Interface edits in a minibinder against Paenibacillus pullulanase

Target, a Paenibacillus pullulanase sequence (possibly a single domain): MDIRYLYNLIEGHVILPSELIANVKLPNYEFVKFSNGYTGLIVETRCALNDGAIVDFTYYFDKQDKLLKLISQNGSLSEVLFDRELEVQKFMRDIKGKVPETV

Starting binder, 75 residues: GRPPPIPLESLSEILSALLRAGFTSDEAARVLAAILSGENRVELPSEDEDTVIVVDVRRENGRVTIYLERVPRRQ

The site comprised a target strand, E30 to N36, and a neighbouring helix and loops. Binder strand 3 paired with that strand through backbone hydrogen bonds from I66 to target F34 and from L68 to target V32. Binder helix 1 covered the ring of target F34, and its R20 formed a salt bridge with target D65. All structures and binding outcomes described here were predicted by computation, and none was measured.

1. The first candidate combined I14->L + A21->S + E69->R. In helix 1, I14 had rested on target F34 and A21 on target S18, I21 and A22, while E69 in strand 3 only grazed the target. As a result of these edits, much of the predicted affinity was lost. No reliable binding pose emerged, and the starting design was retained. A hydroxyl beside target I21 may have been unfavourable, but the edits could not be separated.

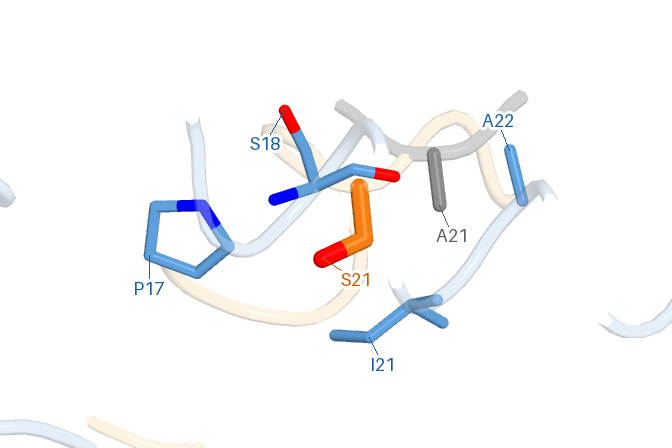
A21->S overlaid on the earlier pose near target S18, I21 and A22, with the old side chain gray, the new one orange and target residues blue. Only one of the repeated predictions is pictured each time, with dashes for its possible hydrogen bonds; some don't hold up in repeat predictions, and the text doesn't count them.

2. A21->W + I66->V + R70->L changed the alanine facing the target helix and two strand 3 residues: I66, which lay against target F34, and R70, which hydrogen-bonded to the backbone of target K25. Predicted binding fell far behind that of the starting design, and the binder could not be placed with confidence. Tryptophan may have crowded the target helix, while valine offered less packing surface and leucine could not donate arginine's side-chain hydrogen bond.

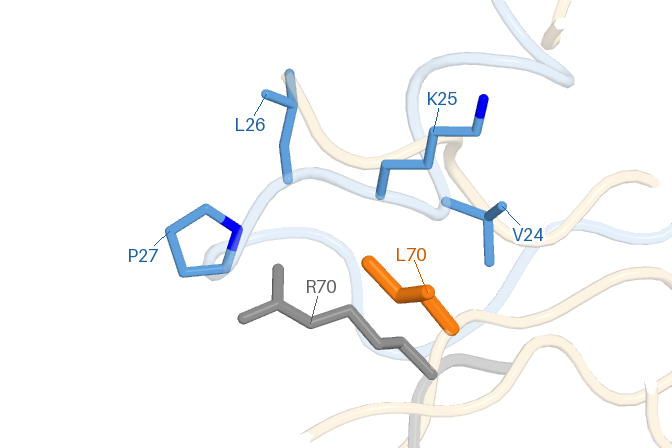
R70->L overlaid on the earlier pose, beside target V24, K25, L26 and P27.

3. A17->G + A21->V altered two helix 1 alanines, which had touched target F34 and the target helix, respectively. Carrying both edits, the candidate was predicted to be a much weaker binder than the starting design. Its pose was uncertain. Glycine and beta-branched valine both favour helices less than alanine does, so helix 1 itself may have suffered.

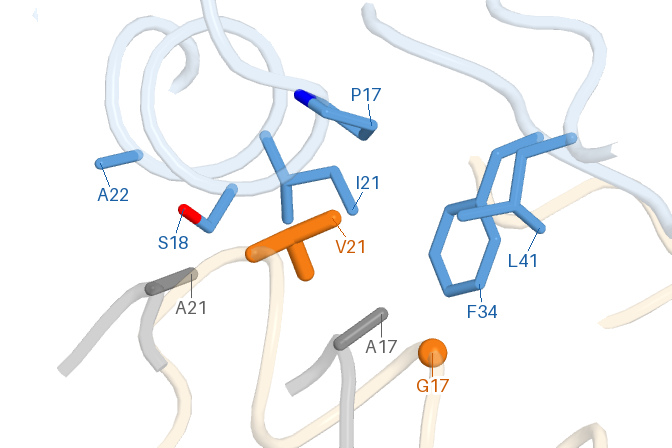
A17->G + A21->V overlaid on the earlier pose, near target S18, I21 and F34.

4. In A17->L + E47->D, the original A17 had contacted only target F34, and loop residue E47 had brushed target K25. In terms of predicted binding, the pair made the binder superior to the starting design, and it was carried forward. L17 reached target F34, S35 and N36, and binder R20 gained a hydrogen bond to target N36, although binder E13 stopped packing there. D47 remained peripheral, so leucine's broader coverage was the likelier cause, though it was not tested alone.

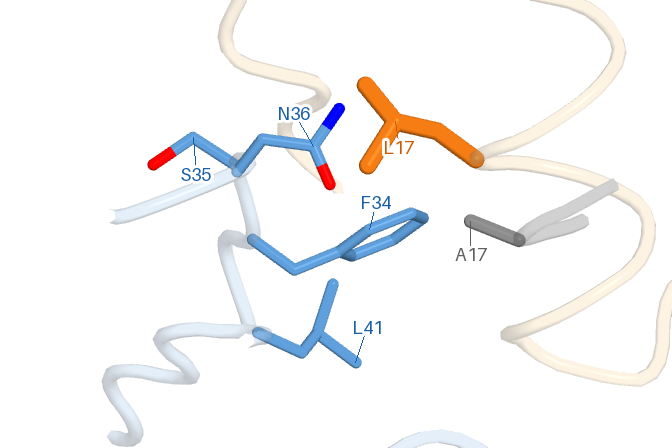
A17->L with the earlier binder overlaid on the new pose, beside target F34, S35, N36 and L41.

5. I66->L + Y67->W + L68->I rewrote the middle of strand 3, where I66 had contacted target F34, Y67 target K33, and L68 target V24 and F34. This candidate was expected to show far weaker binding than the best design so far. No dependable complex was obtained. Leucine and isoleucine are equal in size but branch differently, so the exchanges, or the larger ring at 67, may have disturbed the fit of the paired strands.

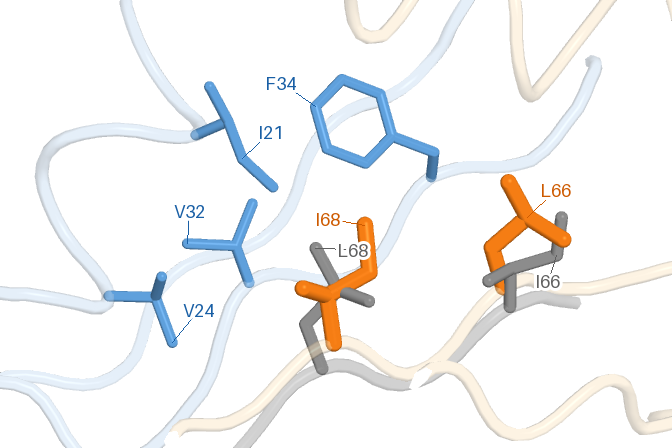
I66->L + L68->I with target I21, V24, V32 and F34.

6. The next edits were A21->Y + F23->P + E69->Q. A21 had sat against target I21 and F34, whereas loop residue F23 and strand residue E69 made only marginal contact. As a result of the edits, predicted affinity dropped below that of the best design so far. Y21 packed widely and hydrogen-bonded to target D65, and Q69 met target F31, but P23 had no stable contact. Binder E13 and R20 both lost their hydrogen bonds to target N36, suggesting that the new contacts came at the expense of how helix 1 was seated.

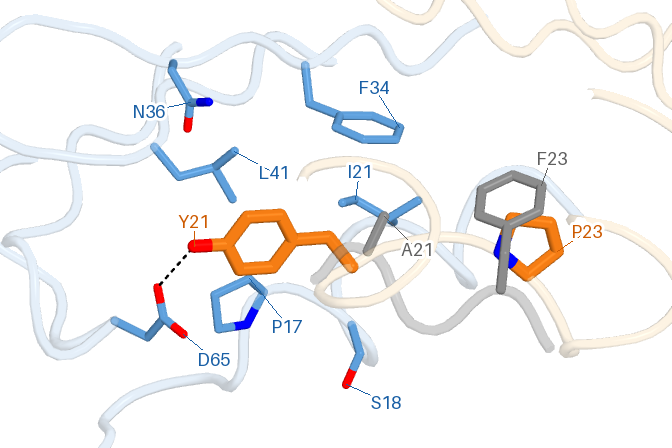
A21->Y + F23->P with target P17, I21, F34, L41 and D65.

7. T65->R + R70->M affected both ends of the paired segment. T65 had touched target K33, and R70 had hydrogen-bonded to the backbone of target L26, P27 and Y29. Modelled binding trailed that of the best design so far. R65 formed a salt bridge with target E44 but lay close to the positive charge of target K33, while M70 packed against target V24 and K25 without hydrogen bonding. Charge repulsion, the lost bonds to the loop, or both could explain the decline.

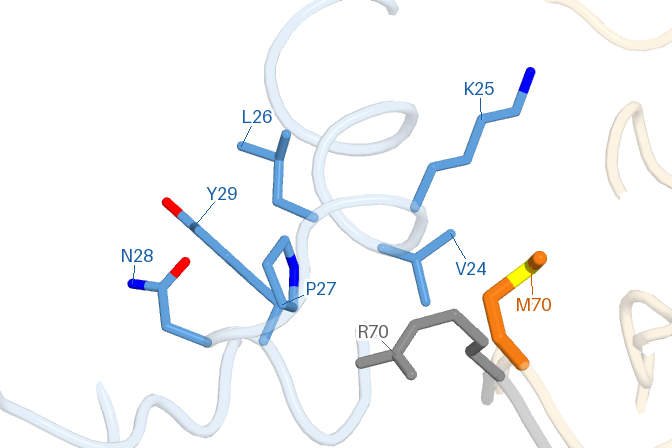
R70->M beside the target segment from V24 to Y29.

8. D47->M + L68->W replaced a loop residue that skimmed target K25 and the leucine seated against target V24 and F34. With these edits, the candidate was predicted to be a far weaker binder than the best design so far. It had no well-defined pose. The indole was plausibly too large for the space at 68 and may have prevented backbone pairing with target V32.

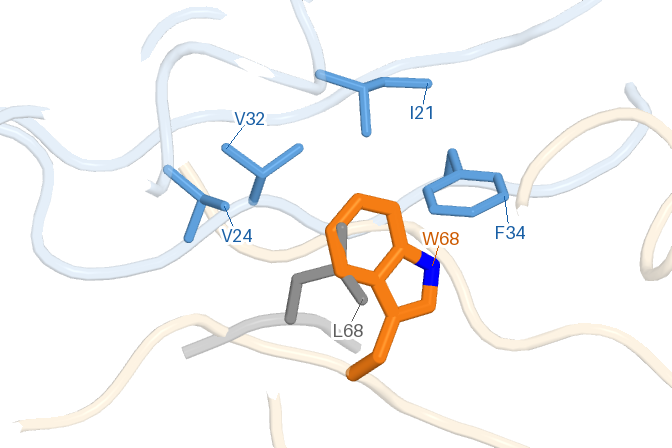
L68->W overlaid on the earlier pose, among target I21, V24, V32 and F34.

9. A21->Y + R70->W introduced aromatic rings where A21 had met target I21 and F34 and where R70 had bonded to the target loop. For computed binding, the pair left the binder greatly inferior to the best design so far. Its placement was unresolved. Tryptophan probably could not reproduce arginine's spread of hydrogen bonds to backbone carbonyls, and tyrosine may have added crowding.

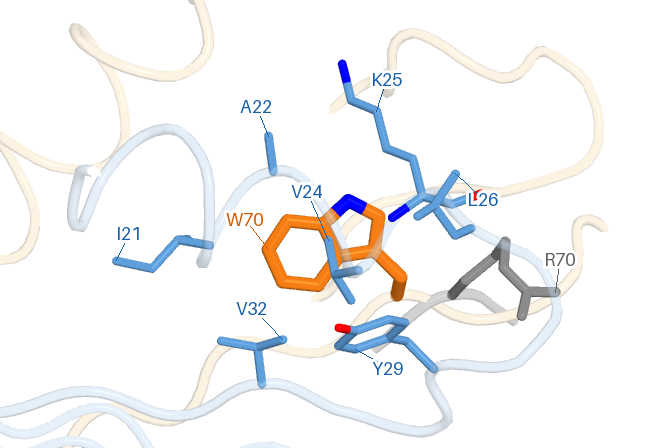
R70->W overlaid on the earlier pose, near target V24, K25, L26 and Y29.

10. Both edits in L8->P + R20->K lay in helix 1. L8 had no consistent target contact, whereas R20 had engaged target N36, L41 and D65. The candidate was expected to bind more strongly than the best design so far, and took its place. K20 kept the contact with target L41 and the salt bridge to target D65, against which it now also packed, but lacked the bond to target N36. P8 stayed off the interface. The contacts did not clearly explain the gain; proline may have helped define the start of the helix.

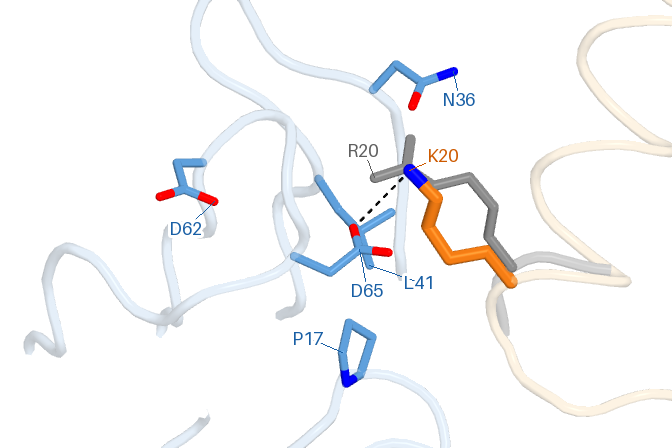
R20->K with target N36, L41, D62 and D65.

11. K20->R + I66->K changed the lysine paired with target D65 and the isoleucine lying on target F34. As a result, a large loss of affinity was predicted relative to the best design so far. K66 preserved the backbone bond and packing with target F34, but R20 made no salt bridge, and other helix 1 contacts shifted. Because arginine had served at 20 earlier, suspicion fell mainly on the charge introduced beside the target's nonpolar ring.

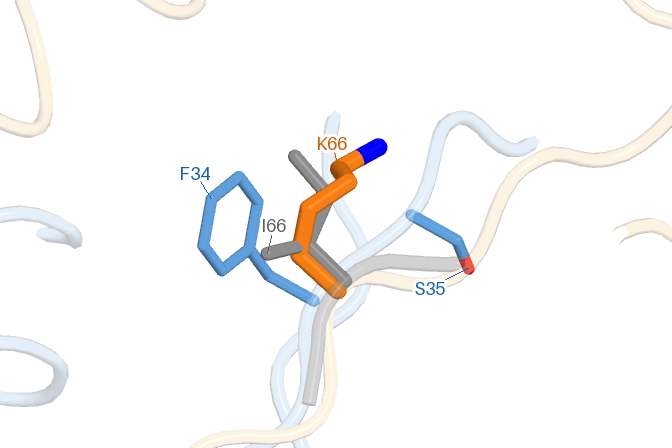
I66->K with target F34 and S35.

12. In K20->R + A21->G + D56->E, K20 had contacted target L41 and D65, A21 had touched target I21 and F34, and D56 in strand 2 lay off the interface. Predicted binding surpassed that of the best design so far, and all three edits were kept. R20 held the salt bridge and bonded to target N36, a partner that binder E13 lost. G21 made only slight contact and E56 none that persisted, yet binder F23 now packed against target F34, and binder I53 against target V24 and K25. Removing the methyl group may have let the proteins settle closer, although that edit was not isolated.

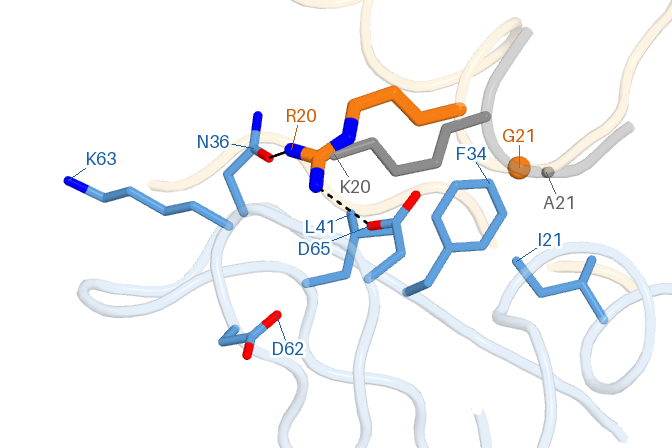
K20->R + A21->G with target I21, F34, N36, L41 and D65.

13. R20->H + Y67->N replaced the arginine spanning target N36, L41 and D65 and the tyrosine lying over target F31 and K33. Carrying these edits, the candidate was modelled as a much weaker binder than the best design so far. No trustworthy pose was found. Histidine, shorter and mostly neutral, was unlikely to sustain the salt bridge, and asparagine lacked tyrosine's broad packing face.

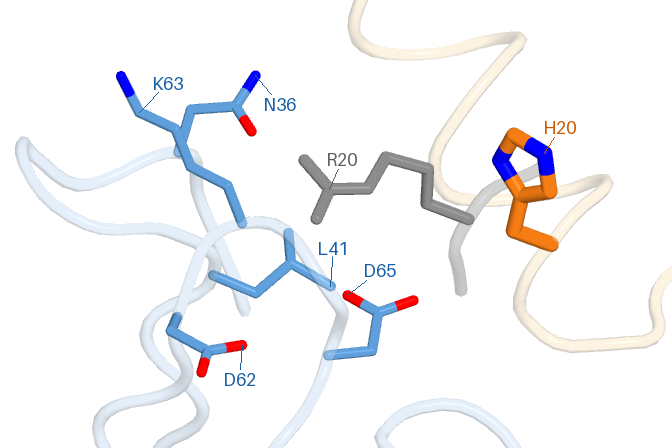
R20->H overlaid on the earlier pose, near target N36, L41 and D65.

14. F23->L + S25->K edited the loop phenylalanine that touched target F34 and a helix 2 serine outside the interface. In predicted binding, the edits made the binder inferior to the best design so far. Neither new side chain held a target contact. Leucine apparently lacked the reach of the aromatic ring, though an indirect effect of the lysine could not be excluded.

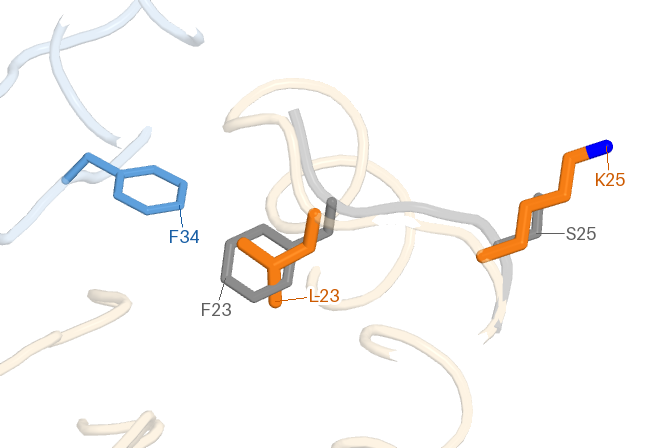
Binder edits F23->L + S25->K with target F34.

15. Of the residues changed by L17->A + S25->K + T51->S, only L17 had consistently touched the target, at F34 and S35. The candidate was expected to show much weaker binding than the best design so far. A17 retained only target F34. Binder R20 lost its bond to target N36, binder R70 its bond to target P27, and binder I53 its contact with target K25. This mirrored candidate 4 and suggested that leucine supported the wider interface, although other edits accompanied it both times.

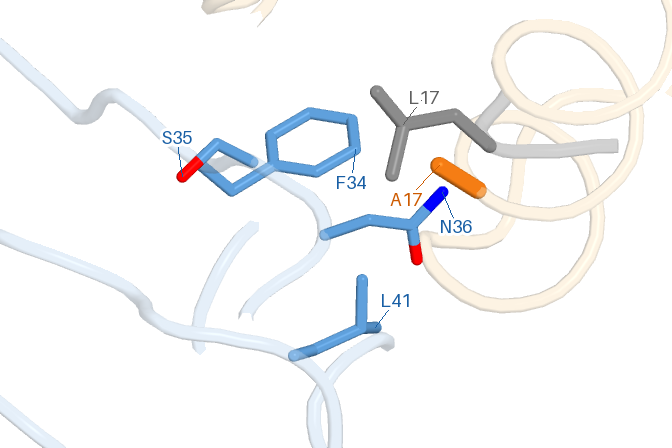
L17->A with target F34, S35, N36 and L41.

16. G21->R + I66->K replaced the glycine lightly touching target S18, I21 and F34 and the isoleucine paired with target F34. As a result of the edits, computed affinity fell far below that of the best design so far. The complex could not be modelled reliably. Two long, charged side chains were probably hard to accommodate on this nonpolar patch, consistent with candidate 11.

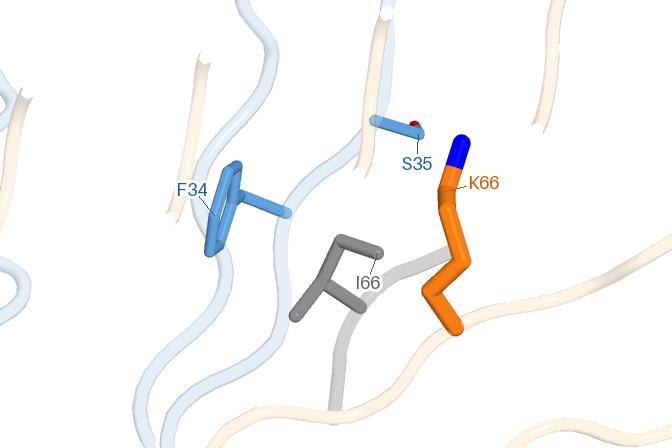
I66->K overlaid on the earlier pose, beside target F34 and S35.

Candidate 12 was the best design overall, with a confidently modelled interface and far better predicted binding than the start. Its net edits were L8->P + A17->L + A21->G + E47->D + D56->E.

Final binder: GRPPPIPPESLSEILSLLLRGGFTSDEAARVLAAILSGENRVELPSDDEDTVIVVEVRRENGRVTIYLERVPRRQ

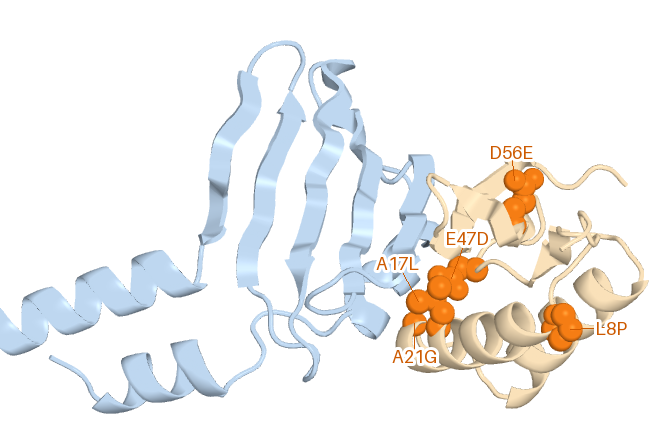
The final complex, with the target pale blue, the binder pale orange and side chains that differ from the start shown as orange spheres.

For this target, the predictions favoured a binder that paired with the exposed strand and surrounded target F34 with nonpolar side chains. On the binder, I66 and L68 supplied both backbone pairing and aliphatic packing, supported by leucine at 17, phenylalanine at 23, I53 against the target helix and Y67 across target F31 and K33. Binder position 21 did best when very small, as glycine or alanine. At the edges, the models favoured arginine or lysine at 20 for target D65, and arginine at 70 for the backbone of the target loop.

The predictions disfavoured candidates with anything larger than alanine at binder position 21, lysine at 66, altered branching or bulk at 66 and 68, a positive charge beside target K33, smaller side chains at 17 or 23, or a nonpolar replacement for R70. Because every candidate combined edits, these preferences for individual positions remained inferences.